The target was an alpha/beta hydrolase from Gammaproteobacteria.

Target sequence: MTRYLILPGWQGSGPEHWQTHWQRRLPDARRVEQDDWQRPDPQRWVAALDAAIAQANAPVVLIAHSLGCVTVARWAASAPVARRQRVLAALLVAPADVERPGCPVELVGFAPLPRQPLPFPSRVVTSDNDHAISLPRAEALAQAWGSELDVLPGAGHINTRSGHRQWEEGLLHLAKLGSSQGLRVA

Starting minibinder: MNVIDILIFFAAFNPEDRKELQKIAKEYFTEEEFEEIFKKYLKKTGGKSPNYEIFKEIVMEELEKKKK

Modelled complex:
Amino acid sequence: MTRYLILPGWQGSGPEHWQTHWQRRLPDARRVEQDDWQRPDPQRWVAALDAAIAQANAPVVLIAHSLGCVTVARWAASAPVARRQRVLAALLVAPADVERPGCPVELVGFAPLPRQPLPFPSRVVTSDNDHAISLPRAEALAQAWGSELDVLPGAGHINTRSGHRQWEEGLLHLAKLGSSQGLRVA
Amino acid sequence: MNVIDILIFFAAFNPEDRKELQKIAKEYFTEEEFEEIFKKYLKKTGGKSPNYEIFKEIVMEELEKKKK
């Protein structure tokens, strides 16, 4: 049985966020809890992800948003091989460019963005008008991470404010990740 | 879960409805065909909330086309 791990970004994902709706609907989905959603610490955020992966008694699929995507990349860059092998795939939605001009002071500690390939299949879903990242930067990250890339026109930051609440369309992106990798979930 | 399972699981909460649709979908449709069915469903509902009755309607319409 595959477990889904939901990784929200800065300030968490509220009750109307697509990650919250997906957590309620997907089988065996759990949220990676952080001790401070308002003042994220890169080392603590990576440690929380690592602990959640270690505690799962089954292989995991990661579903990350924004700063959560950066957390996945940072975790993958430092995790032991045995731990990285517990991740089947990752869906990385609206990754945040923590190196961008004007990045909030709360997020700059997550720089530099890792640029090495992720050691598992991955798919980046980005918007062409996200204030958190330019499209060329998102394309560069996806290439560096070895991720497939989907570009959504006019989707903003792909959050509650941009209208991504149930976000049933997003399941097509998750499905493409599963199909190309032959993933199984009980 | 494969593509078909993920898409059905999200649209249908009732386990017996899921089981019925999964059997039909896997017997009669490729993953690519079922993705197109899901896209038709999204256009009809606007993607705002799950609607099992609309999803089932579209699946059954496409099944009828397959049986020709």

The structures and every effect on binding described here were computed, not measured.

## Ile6Leu + Ser49Gly

Ile6, in the binder's first helix, grazed target Tyr4, Leu171 and Leu174, while loop residue Ser49 brushed target Gln166 and Glu168. The double mutant was predicted to be beneficial and became the running best. Leu6 settled against target Leu174 and Ala175, whereas Gly49 stayed marginal. Leucine branches farther from the backbone and may fit this nonpolar patch better, although neither substitution was tested alone.

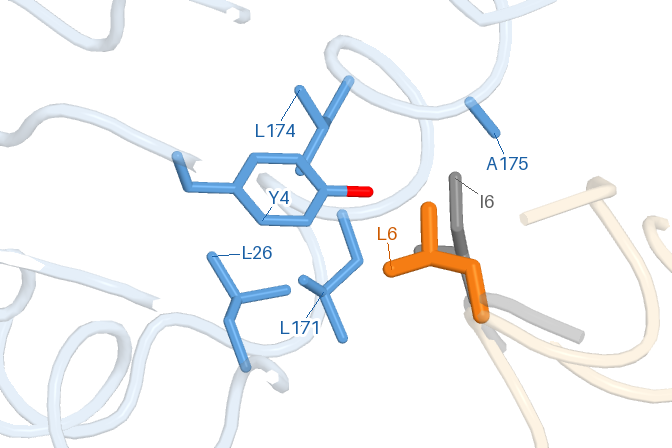
Ile6Leu near target Leu174 and Ala175, with the old side chain gray, the new one orange and target residues blue. These views use one predicted model apiece and draw its polar contacts as dashes; some don't hold up in repeat predictions, and the text doesn't count them.

## Phe10Tyr

Phe10, in helix 1, lay against target Trp22, Arg25 and Leu171, with a backbone hydrogen bond to Arg25. Tyrosine was expected to hurt and was not kept. It preserved those contacts and added target Glu168, but binder Tyr41 and Pro50 lost their packing against that glutamate, and Pro50 also left target Gln166. In this background, the hydroxyl may have disturbed its neighbours.

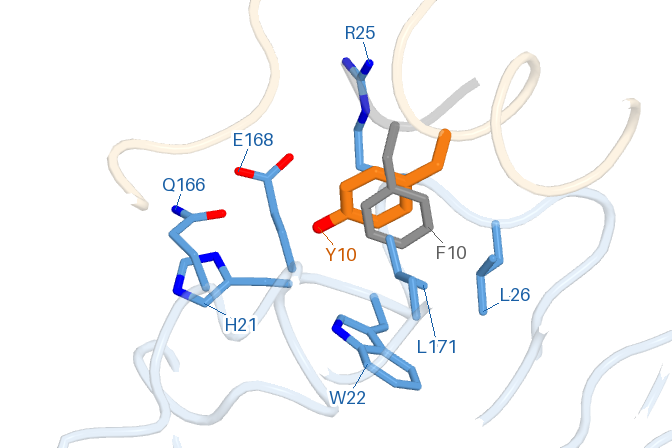
Phe10Tyr among target Trp22, Arg25, Glu168 and Leu171.

## Lys39Thr + Leu42Tyr

In helix 3, Lys39 rested on target Leu172, and Leu42 on target Glu168 and Glu169. The pair was predicted to be strongly deleterious. Thr39 hardly reached Leu172, and although Tyr42 retained both glutamates, binder Pro50 lost target Gln166 and Glu168. The shorter threonine, crowding by the new ring, or both could have been responsible.

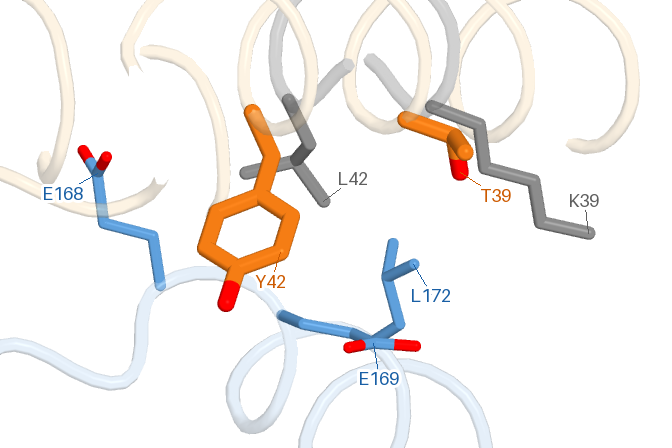
Lys39Thr + Leu42Tyr beside target Glu168, Glu169 and Leu172.

## Met1Phe + Phe38Ile

The binder's terminal Met1 touched target Pro27, and Phe38 in helix 3 covered target Glu168 and Leu172. This mutant was expected to hurt badly. It could not be placed reliably on the target, so its contacts were uncertain. Losing the broad aromatic face at position 38 was a plausible cause, but could not be separated from the terminal change.

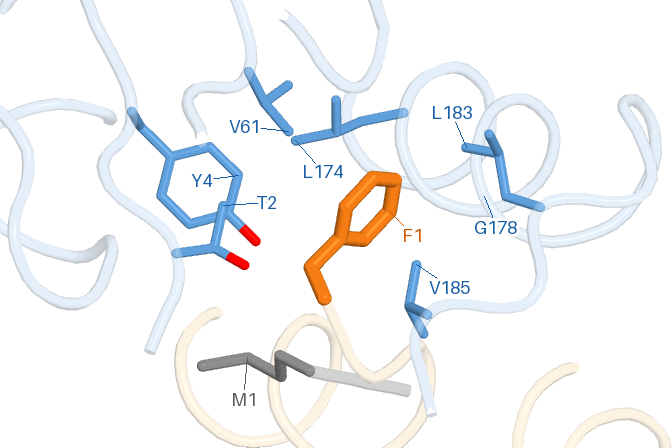
Met1Phe with target residues including Tyr4, Leu174 and Gly178.

## Lys39Arg + Gly49Ser

Lys39 leaned on target Leu172, while Gly49, here returned to serine, skimmed target Gln166 and Glu168. The predicted effect was deleterious. Both positions kept their contacts, but Arg39 came close to target Lys176. Repulsion between those positive charges may have contributed, as may the loss of glycine's flexibility in the loop.

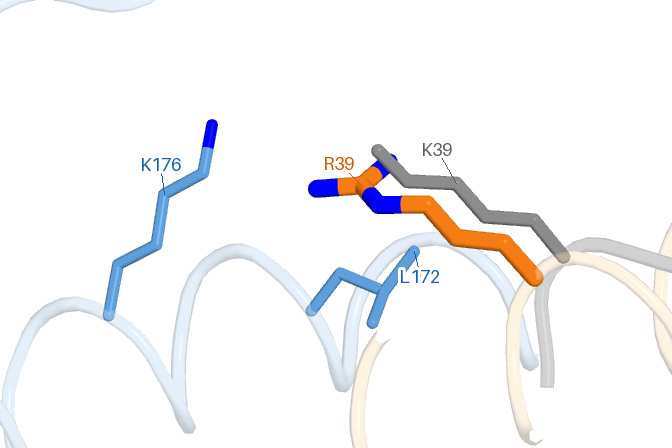
Lys39Arg next to target Leu172 and Lys176.

## Leu7Arg + Phe38His

Leu7 in helix 1 contacted target Leu171, and Phe38 lay across target Glu168 and Leu172. Replacing both was predicted to be highly deleterious, and no dependable binding arrangement emerged. Polar side chains probably made poor partners for the two target leucines, since burying polar groups without compensating bonds is costly.

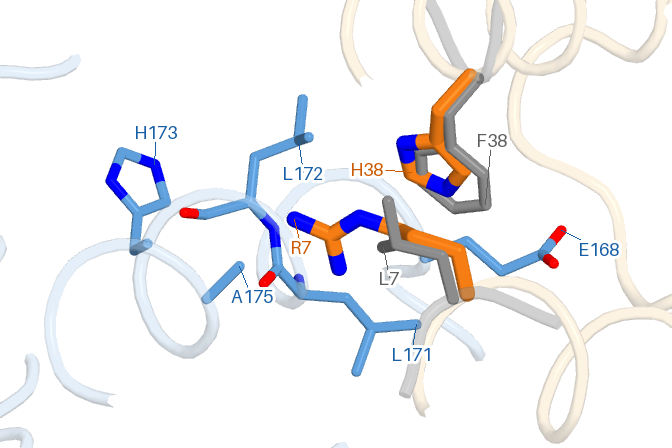
Leu7Arg + Phe38His, laid onto the earlier design's pose, near target Glu168, Leu171 and Leu172.

## Leu6Tyr + Phe9Val

Along helix 1, Leu6 met target Leu174 and Ala175, and Phe9 met target Arg25 and Pro27. Together the substitutions were expected to hurt. Tyr6 kept leucine's partners and added target Tyr4 and Leu26, but Val9 only grazed target Arg25, Leu26 and Pro27. The packing lost at position 9 may have outweighed any gain at position 6.

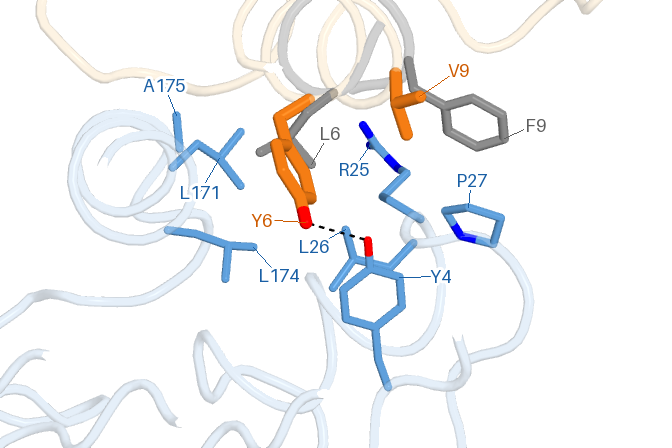
Leu6Tyr + Phe9Val with target Tyr4, Arg25, Pro27, Leu174 and Ala175.

## Tyr41Asn + Leu42Glu

Tyr41 in helix 3 lay against target Glu168 and hydrogen-bonded to it, while Leu42 touched target Glu168 and Glu169. The prediction was strongly deleterious, with no trustworthy placement of the binder. Asparagine was probably too short to replace tyrosine, and a new carboxylate facing two glutamates would likely be repelled.

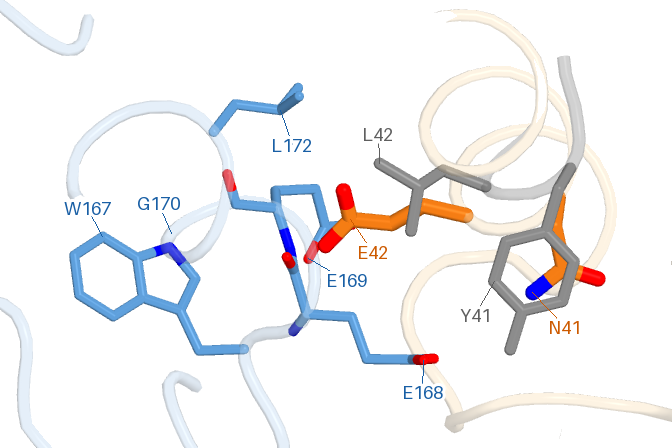
Tyr41Asn + Leu42Glu, superimposed on the earlier design's pose, beside target Glu168 and Glu169.

## Glu31Lys

Glu31, in helix 3, had no consistent contact with the target. Reversing its charge was expected to hurt. Lys31 formed a hydrogen bond to target Ser179, while binder Leu6 exchanged target Ala175 for Leu26. That exchange suggested a shift in how the binder sat, which may have cost more than the new bond returned.

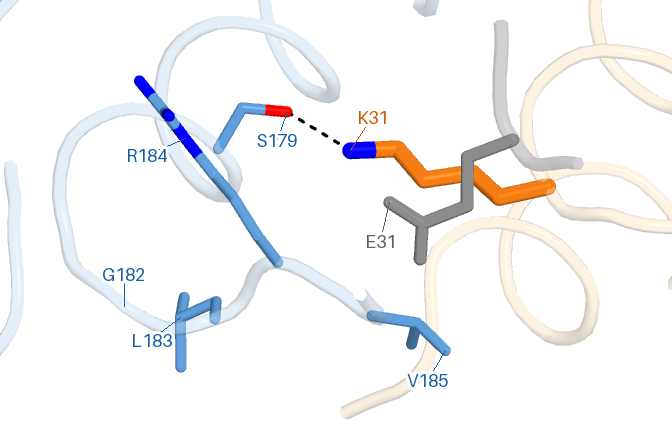
Glu31Lys near target Ser179, Leu183 and Arg184.

## Ala11Leu

Ala11 in helix 1 likewise lacked a regular partner on the target. Leucine was predicted to be beneficial and was carried into the running best. It made only glancing contact with target Arg25 and Glu168, and binder Phe13 came away from Arg25. These contacts did not explain the gain.

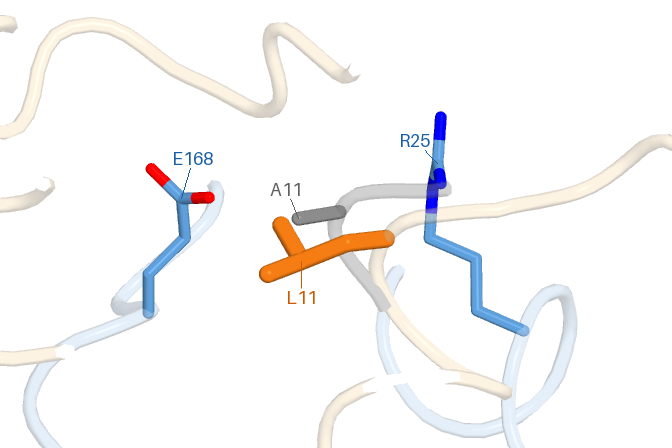
Ala11Leu with target Arg25 and Glu168.

## Phe13Tyr

Phe13, in the loop after helix 1, now made no persistent target contact. The substitution was predicted to be neutral and was not retained. Tyr13 also stayed off the target, which probably left its hydroxyl little to do. Binder Pro50 lost target Gln166 without evident cost.

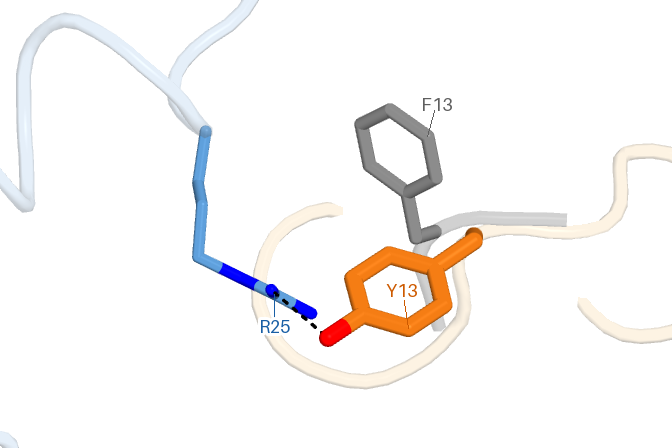
Phe13Tyr with target Arg25.

## Val3Leu + Phe10Tyr

Val3, early in helix 1, touched target Ala175, and Phe10 still lay against target Trp22, Arg25 and Leu171. The combination was expected to help greatly and became the running best. Leu3 stayed on Ala175, while Tyr10 kept its predecessor's contacts, including the backbone hydrogen bond, and added target Leu26. Binder Lys39 loosened from target Leu172, and Pro50 from target Gln166.

Phe10Tyr alone had been predicted to hurt, but this time the ring gained Leu26 instead of Glu168, and binder Tyr41 and Pro50 kept their hold on the glutamate. Leu3, the previously acquired Leu11, or both may have let tyrosine sit differently, so neither new substitution could take sole credit.

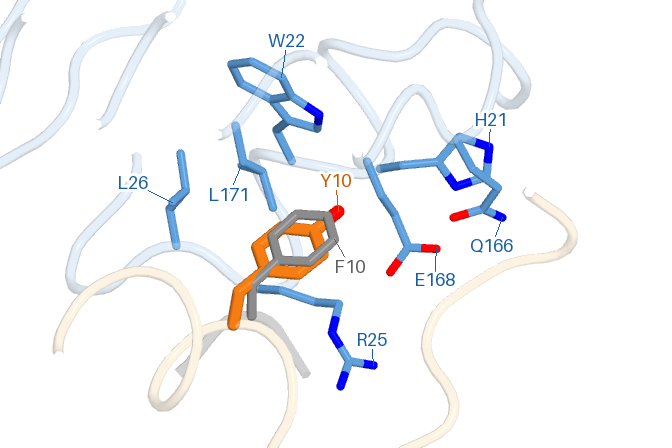
Phe10Tyr among target Trp22, Arg25, Leu26 and Leu171.

## Tyr10Thr + Tyr41Trp

Tyr10 contacted target Trp22, Arg25, Leu26 and Leu171, and Tyr41 hydrogen-bonded to target Glu168. This mutant was predicted to be severely deleterious. Thr10 kept only Leu171 and the backbone bond to Arg25, and Trp41 lay against Glu168 without bonding to it. Binder Glu35 gained a salt bridge to target Lys176, and Lys39 regained target Leu172, but these apparently could not offset the missing ring and hydrogen bond.

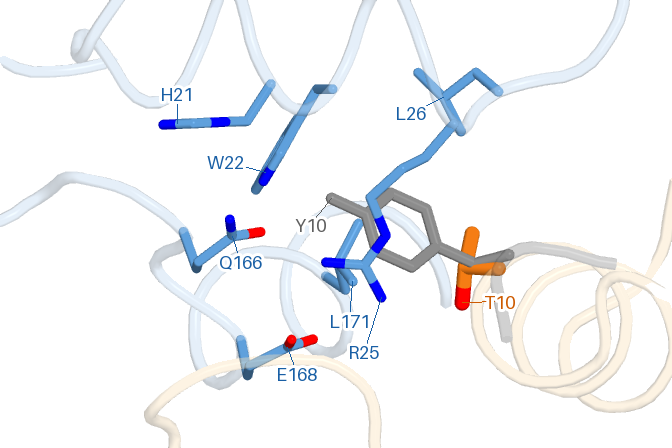
Tyr10Thr with target Trp22, Arg25, Leu26 and Leu171.

## Lys39Leu + Pro50Ala

Lys39 now only brushed target Leu172, whereas loop residue Pro50 nestled against target Arg25 and Glu168. The substitutions were expected to hurt. Leu39 remained peripheral, and Ala50 traded proline's packing for a backbone hydrogen bond to Glu168. Proline's ring may have supplied both surface and loop rigidity, though its role was not isolated.

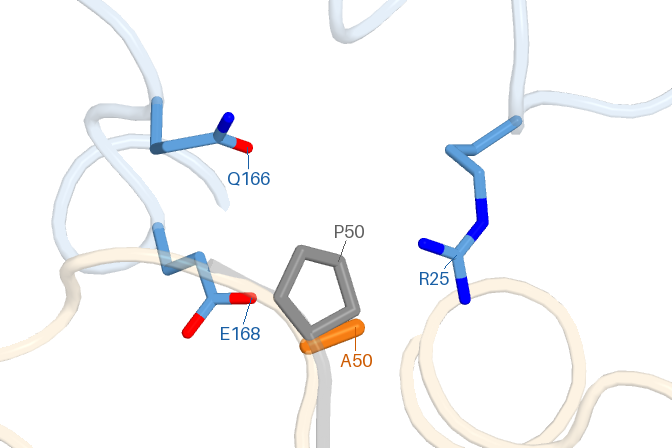
Pro50Ala near target Arg25, Gln166 and Glu168.

## Leu6Lys + Phe38Tyr

Leu6 sat on target Leu174 and Ala175, and Phe38 on target Glu168 and Leu172. A large deleterious effect was predicted. Lys6 hydrogen-bonded to the target backbone at Ala175 and Leu177, and Tyr38 did so at Glu168, but their packing against Leu174 and Glu168 disappeared. Binder Leu7 moved from target Leu171 to Leu172 and Ala175, Tyr10 swapped target Trp22 for Leu174, and Met1 left target Pro27. Satisfying the new polar groups seemed to have pulled helix 1 out of place.

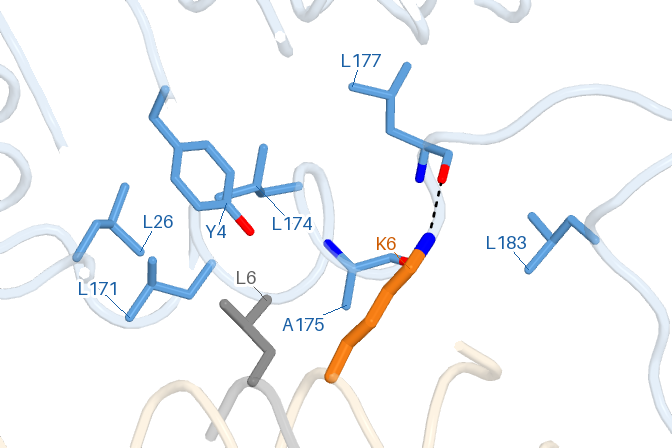
Leu6Lys with target Leu174, Ala175 and Leu177.

## Met1Phe + Tyr41Leu

Met1 rested on target Pro27, and Tyr41 both covered and hydrogen-bonded to target Glu168. The mutant was expected to hurt, leaving the running best unchanged. Phe1 merely skimmed target Tyr4, Gly178 and Ser179, and Leu41 made no lasting target contact. Either loss could have mattered, with leucine offering neither tyrosine's reach nor its hydroxyl.

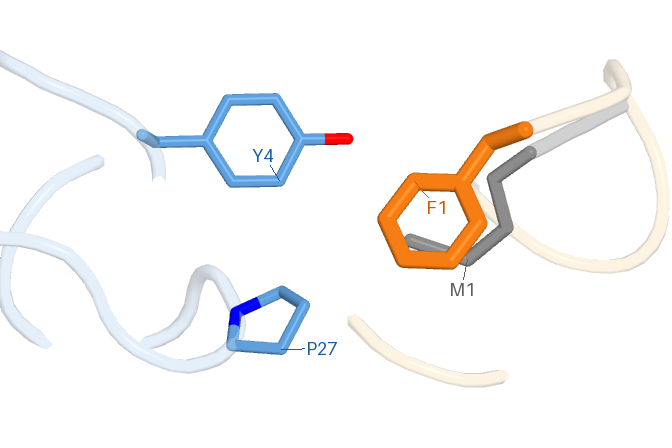
Met1Phe with target Tyr4 and Pro27.

## The final design

The best design overall carried Val3Leu + Ile6Leu + Phe10Tyr + Ala11Leu + Ser49Gly. Its interface was modelled with confidence, and it was predicted to bind far better than the starting minibinder.

Final sequence: MNLIDLLIFYLAFNPEDRKELQKIAKEYFTEEEFEEIFKKYLKKTGGKGPNYEIFKEIVMEELEKKKK

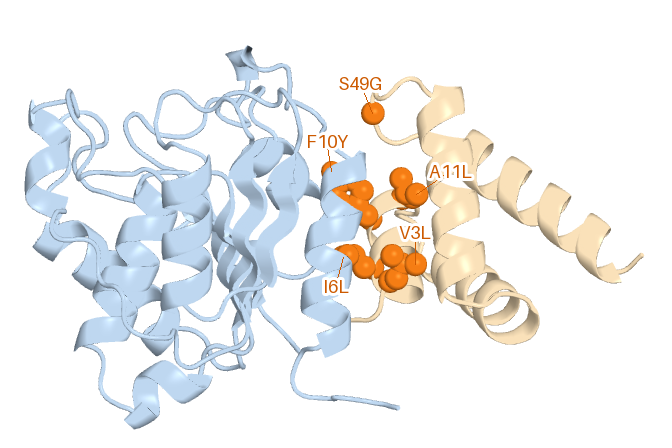
The final complex, with the target pale blue, the binder pale orange and side chains that differ from the start as orange spheres.

The predictions favored a nonpolar face on binder helix 1, with leucines at positions 3, 6 and 7 covering target Leu171, Leu174 and Ala175. They also favored rings at positions 9 and 10, with Phe9 against target Pro27 and Tyr10 among target Trp22, Arg25, Leu26 and Leu171, although tyrosine came out ahead only alongside Leu3 and Leu11. Leucine was preferred to alanine at position 11, and in the final model it made a backbone hydrogen bond to target Arg25.

Around target Glu168, the preferred binder residues were Phe38, which also covered target Leu172, Tyr41 with its hydrogen-bonding hydroxyl, and the nonpolar Leu42 and Pro50. The evidence for these came from double mutants. With the same caveat, the predictions argued against shrinking the aromatic residues, putting polar groups on the target's leucine patch, and placing like charges near target Glu168, Glu169 or Lys176. They repeatedly favored keeping the existing packing over gaining a hydrogen bond or salt bridge at its expense.